Designing a Minibinder Against a Streptomyces Crystallin Domain Protein

The target is a beta/gamma crystallin domain-containing protein from Streptomyces.

Target sequence: MTSAALLTSLSLGATSASAINGVDCGPAEFLKLQVHDGAWGFEWCFANAGEYPFATILWATKIETGNNRVQWFGDGRWQPAQPIEKWTTFTWPNYPGGVRIDRIRIL

Starting minibinder: MKDLVKKLKITLKASVEEYANNEDWSKPKVILSKDKDGKYVLKIEMTYYGGTQSFKLPSEKEAKEIYESLKNDEEIKELGVEFEEEIEDN

Backbone model:
Amino acid sequence: MTSAALLTSLSLGATSASAINGVDCGPAEFLKLQVHDGAWGFEWCFANAGEYPFATILWATKIETGNNRVQWFGDGRWQPAQPIEKWTTFTWPNYPGGVRIDRIRIL
Amino acid sequence: MKDLVKKLKITLKASVEEYANNEDWSKPKVILSKDKDGKYVLKIEMTYYGGTQSFKLPSEKEAKEIYESLKNDEEIKELGVEFEEEIEDN
Repeated sequence: MTSAALLTSLSLGATSASAINGVDCGPAEFLKLQVHDGAWGFEWCFANAGEYPFATILWATKIETGNNRVQWFGDGRWQPAQPIEKWTTFTWPNYPGGVRIDRIRIL
Repeated sequence: MKDLVKKLKITLKASVEEYANNEDWSKPKVILSKDKDGKYVLKIEMTYYGGTQSFKLPSEKEAKEIYESLKNDEEIKELGVEFEEEIEDN
């Protein structure tokens, strides 16, 4: 009858489990990505610091940082070295189909 | 604002270092632009695939002051950062 320890496993030793997570797009303070998987384009929004690896090949056309400082992982590196600032838009004007993005990071 | 100029200088220095270390990258460029709504936008074209970070600014005066502050900064001049304006005549 010591099941009270169940919530003790949530005693916040799982800081990485509370890291970056997907959230409903709507509030402007969230990180918002415009991405596509082949012909299928969608928005994907994130909150909280951390790294989020994408399980499939995605192409990013726009990053809106909201209240976050952001890096993206592509071509084998986190970039830009100086993170993208809060409340800015980041795009690739010469690549209308976007760039391959493997991970996103909120700092 | 002085804080924004400091942040932009740090960003530009980091971008130049990335360019210097990677032959597939291009030299960063600072662009003073006006969007379709007439708002001033300061763009920093980054090195990888021309990735561009855009900052909307509250006024023409502030936008031009920041742009000129960066353009006339001796450290930024030494880095060889290119500067471009895309603003229509008034």

Every structure and binding outcome described here is a computational prediction, not a measurement.

The first step is T52W, in the binder's third strand. T52 forms a backbone hydrogen bond with target T91 and rests against target P93. Our model suggests that T52W severely hinders recognition of the target. The variant has no reliable bound position, so the cause is uncertain, though tryptophan may be too bulky beside the paired strands. The starting design remains the running best.

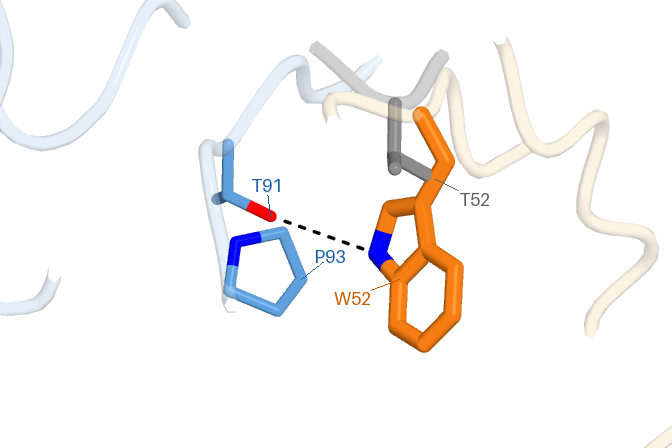
T52W beside target T91 and P93, with the old side chain in gray, the new one in orange and target residues in blue. Dashes in these pictures mark polar contacts in a single prediction; some don't hold up in repeat predictions, and the text doesn't count them.

The next step combines G51N, T52N and F55I. Binder loop residue G51 grazes target F90, T91 and W92, T52 pairs with target T91, and F55, further along the strand, lies against target E85 and T88. In comparison to the running best, this binder shows a predicted loss of affinity. Again the complex cannot be placed with confidence, and no single substitution can be blamed. All three are dropped.

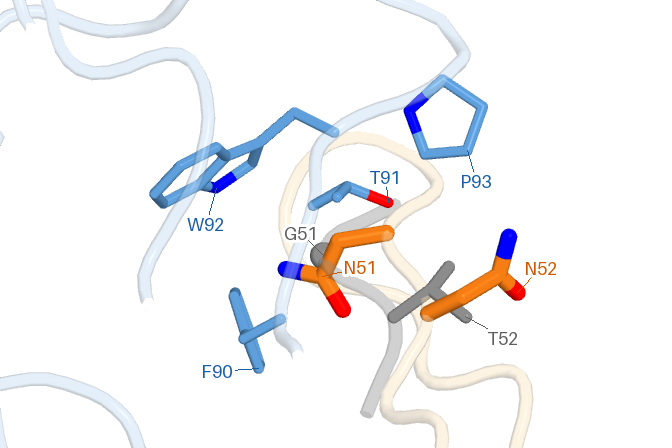
T52N and G51N near target F90, T91, W92 and P93.

Y49L alters a binder loop residue that packs against target Y95 and V99. The computed verdict is a gain, and Y49L enters the running best. Leucine keeps both partners. A nonpolar side chain suits this patch, but the contacts do not explain why leucine beats tyrosine.

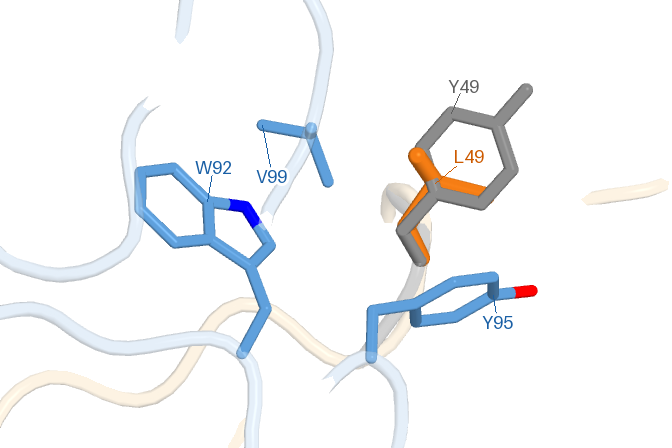
Y49L with target W92, Y95 and V99.

Next door, Y48V replaces a tyrosine that lies against target W72, D75 and Q79. The model suggests that this greatly weakens recognition, and it is set aside. Valine makes no lasting contact, and binder M46 also loses its packing with target F90. The short, branched side chain probably cannot cover the surface the ring did.

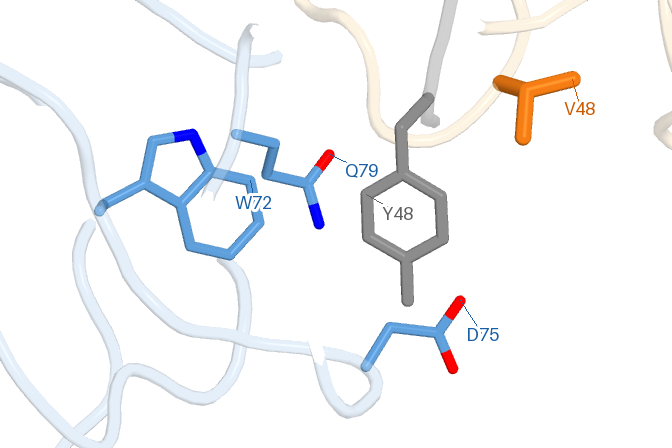
Y48V with target W72, D75 and Q79.

A14Y falls in the binder's first helix, where alanine only brushes target Q82. Against the running best, predicted affinity falls, so alanine stays. Tyrosine reaches target A81, but binder E18 loses both its packing there and its hydrogen bond to the A81 backbone. The ring appears to displace a more useful neighbor.

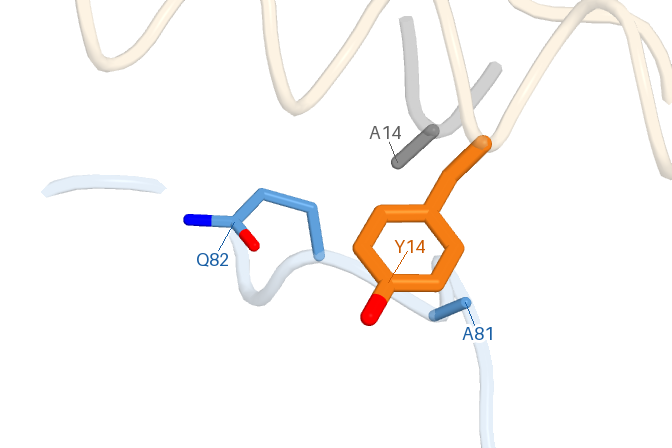
A14Y with target A81 and Q82.

L49G removes the side chain that contacts target Y95 and V99. The predicted verdict is a large loss, and leucine is retained. Glycine only skims target N94 and Y95. Binder S54 gains packing with target T89, but binder Y48 comes away from target W72, D75 and Q79. Glycine likely costs hydrophobic contact and loosens the surrounding loop.

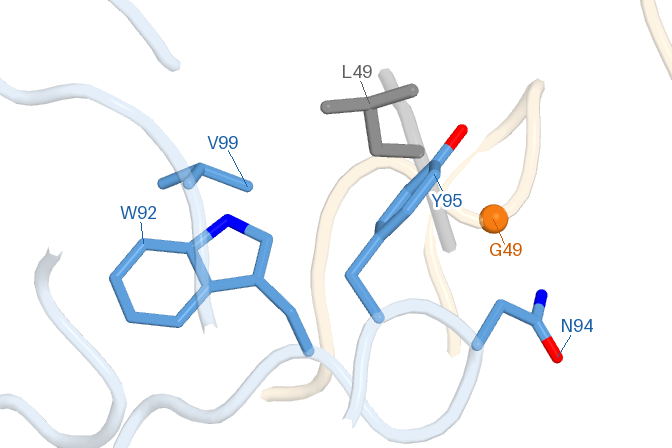
L49G with target W92, N94, Y95 and V99.

G51L adds a side chain where the binder loop passes close to target F90, T91 and W92. Our model suggests that it strongly impairs recognition, and it is discarded. No dependable bound arrangement emerges. The turn may need glycine's small size or its freedom to adopt unusual backbone angles.

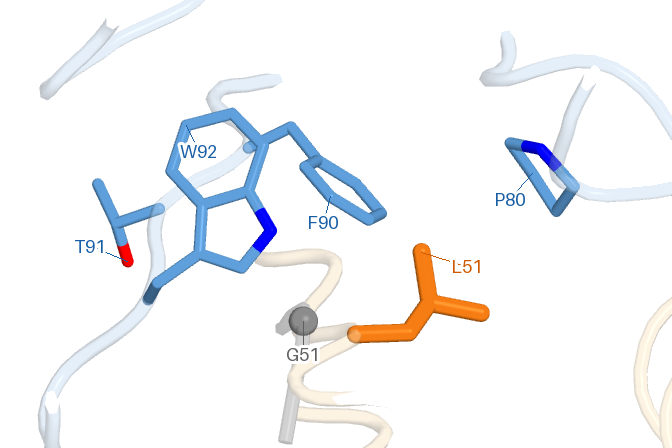
G51L, laid onto the earlier design's pose, with target P80, F90, T91 and W92.

K7I changes a helix lysine that forms a salt bridge with target E85 in the running best. The binder carrying it shows a gain in predicted affinity and becomes the new running best. Isoleucine packs against target E85, and binder Q53 gains a hydrogen bond to target T88. Exposed salt bridges often contribute little because water competes for both charges, so nonpolar packing may be the better bargain.

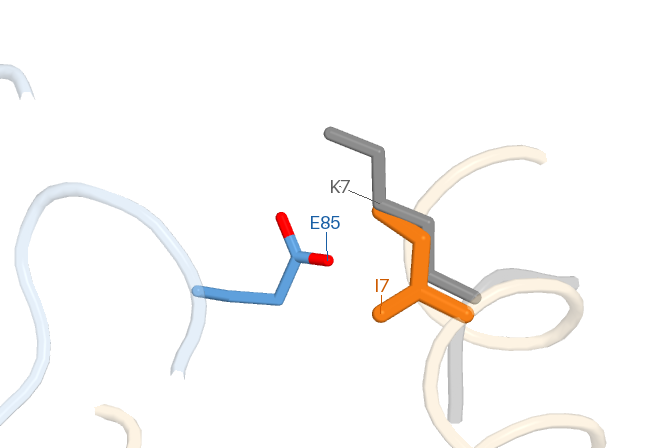
K7I with target E85.

The following step joins N22Y, E45R and T52E. At this stage binder loop residue N22 has no consistent partner, E45 in the second strand grazes target N94, and T52 still meets target T91 and P93. The computed verdict is a gain, and all three are carried forward. Y22 packs against and hydrogen bonds to target R77, R45 reaches target P93, and E52 keeps threonine's contacts. Elsewhere, binder E18 gains packing with target P80, binder Y19 hydrogen bonds to target Q79, and binder L49 takes over target W72 from Y48. The broader contact may explain the gain, but the credit cannot be divided.

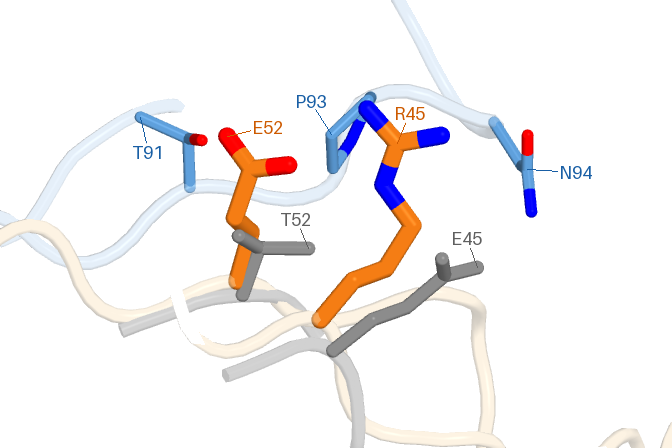
T52E and E45R with target T91, P93 and N94.

E52D shortens the residue that pairs with target T91 and leans on target P93. The model suggests that it hinders recognition, so glutamate stays. Aspartate keeps both contacts, yet binder L49 leaves target W72 and binder Q53 loses its hydrogen bond to target T88. The charge is unchanged, so aspartate's shorter reach or poorer fit to strand geometry may be responsible.

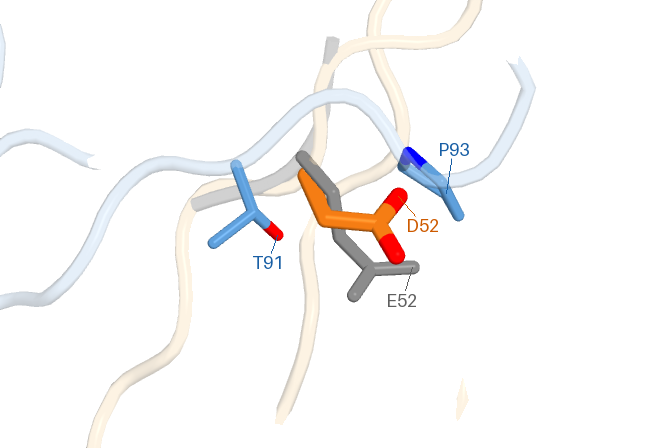
E52D with target T91 and P93.

G51Q returns to the binder glycine, now lightly touching target F90 through P93. Relative to the running best, predicted affinity drops, and the substitution is not kept. Glutamine hydrogen bonds to target W72 and Q79 and packs against target F90 and W92, while binder L49 loses target V99. New contacts need not mean improvement: as with leucine, a side chain here may distort the loop.

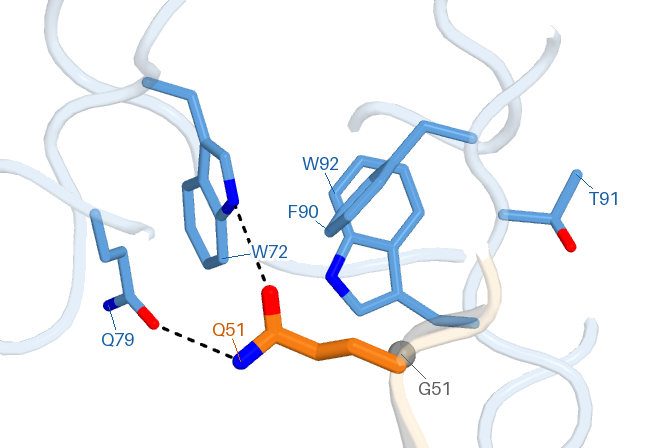
G51Q with target W72, Q79, F90, T91 and W92.

E18W replaces a helix glutamate that now forms a salt bridge with target R77, packs against target P80 and A81, and hydrogen bonds to the A81 backbone. The predicted verdict is a large loss, and E18 is retained. Tryptophan lies against target R77, Q79 and A81 but makes neither polar interaction, and binder L49 loses target W72 and V99. Bulk seems a poor replacement for well-placed polar contacts.

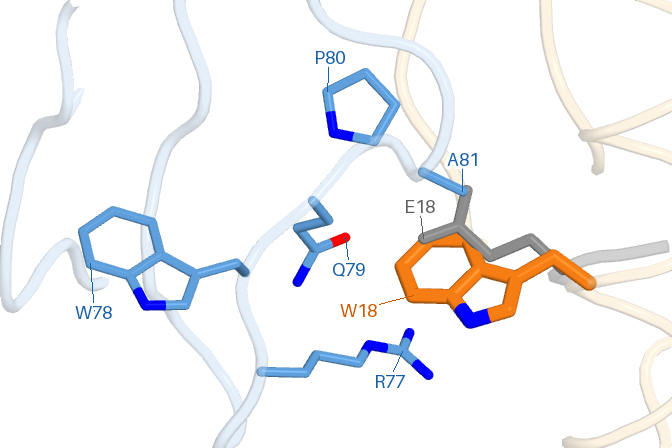
E18W with target R77, Q79, P80 and A81.

E18L exchanges the same glutamate, partner of target R77, P80 and A81, for a nonpolar residue of similar size. Our model suggests that this too badly damages recognition, and it is dropped. Leucine touches only target R77, and binder Q53 loses its hydrogen bond to target T88. Since both replacements fare poorly, the missing carboxylate is a likelier cause than size.

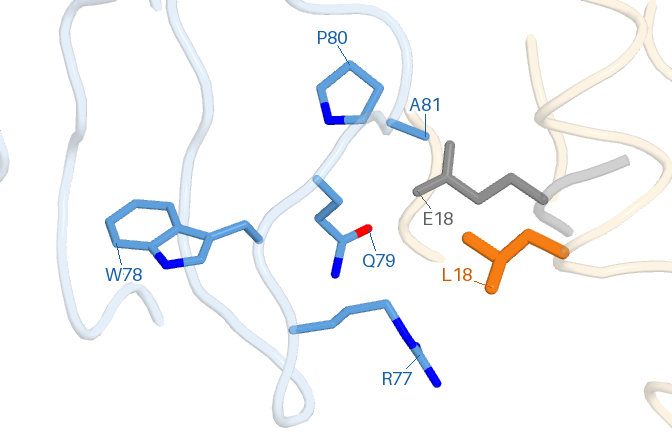
E18L with target R77, Q79, P80 and A81.

Y19R, E52Y and F55Q come together. Binder Y19, in the helix, hydrogen bonds to target Q79, E52 meets target T91 and P93, and F55 rests on target E85 and T88. Compared with the running best, predicted affinity falls sharply, and none is kept. R19 finds no stable partner, Y52 preserves the strand contacts, and Q55 packs against and hydrogen bonds to target T88 but leaves E85. Binder E18 loses its salt bridge, L49 its contact with target W72, and Q53 its bond to the target E85 backbone. The disruption is widespread and cannot be traced to one substitution.

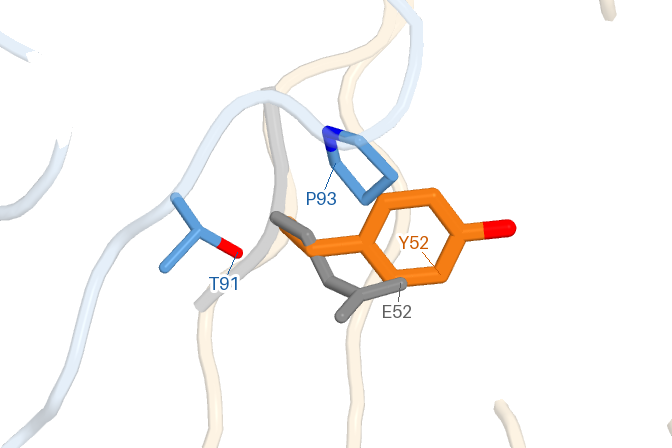
E52Y with target T91 and P93.

L49F puts a ring where leucine packs against target W72, Y95 and V99. The computed verdict is neutral, so the running best is unchanged. Phenylalanine keeps only target Y95, while binder Y48 picks up target N94, perhaps in compensation. The position evidently tolerates an aromatic residue without profiting from it.

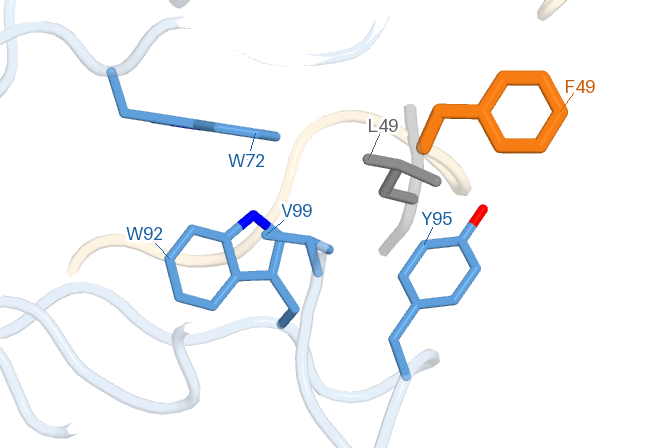
L49F with target W72, W92, Y95 and V99.

T47D changes a binder loop residue with no regular target contact. The model suggests that it enhances recognition, and it joins the running best. Aspartate makes only glancing contact with target N94, too little to explain the gain. It may help set the loop's shape, as aspartate often does in turns.

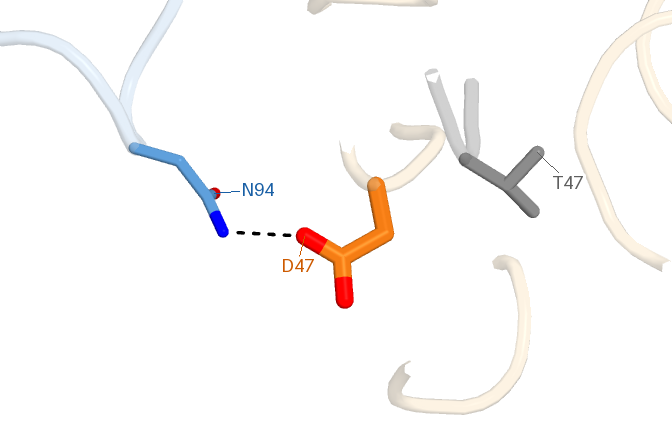
T47D with target N94.

T11I alters a helix residue that now only brushes target Q82 and E85. In comparison to the running best, the binder shows a loss of predicted affinity, so threonine stays. Isoleucine touches the same residues just as lightly, and the contacts offer no explanation.

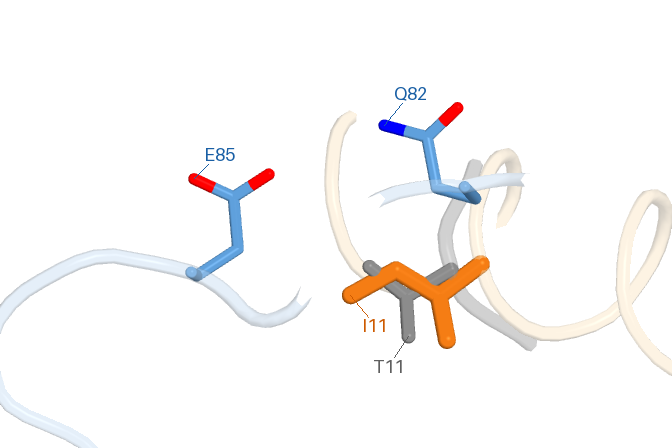
T11I with target Q82 and E85.

The best design overall carries K7I, N22Y, E45R, T47D, Y49L and T52E. It is predicted to bind far better than the start, with a confidently modelled interface.

Final sequence: MKDLVKILKITLKASVEEYANYEDWSKPKVILSKDKDGKYVLKIRMDYLGGEQSFKLPSEKEAKEIYESLKNDEEIKELGVEFEEEIEDN

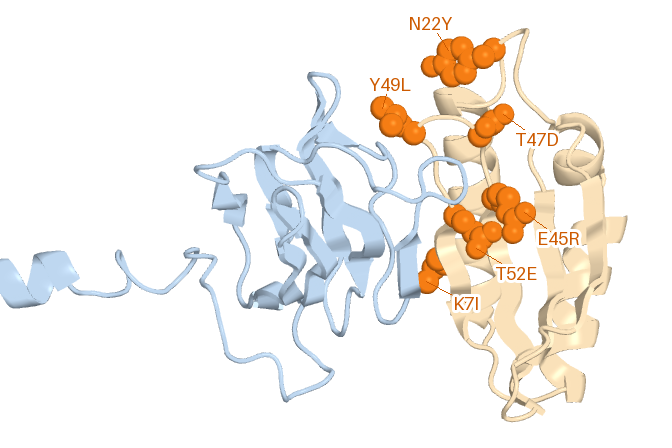
The final complex, with the target in pale blue, the binder in pale orange and side chains that differ from the start as orange spheres.

The predictions favor a binder that holds this target with a strand, a helix and a loop. In the strand, binder E52 and S54 pair through their backbones with target T91 and T89. Binder Q53 packs against target I84, T88 and F90 and hydrogen bonds to T88 and the E85 backbone, while binder F55 covers target E85 and T88. At binder position 52, glutamate is favored over aspartate, and tryptophan is best avoided.

On the helix, the predictions favor a carboxylate at 18 for target R77 and the A81 backbone, and disfavor hydrophobic replacements. Binder Y19 meets target Q79 and P80, and I10 and A14 rest on target Q82. Isoleucine is preferred to lysine at 7, against target E85, but alanine to tyrosine at 14 and threonine to isoleucine at 11.

In the loop, they favor a sizeable hydrophobic residue at 49, with leucine reaching target W72, D75, Y95 and V99 and bonding through its backbone to W92. They also favor aspartate at 47, glycine at 51 and tyrosine over valine at 48, although none is a main contact in the final model. Above all, they disfavor substitutions that add contacts of their own at the expense of those made by binder E18 and L49.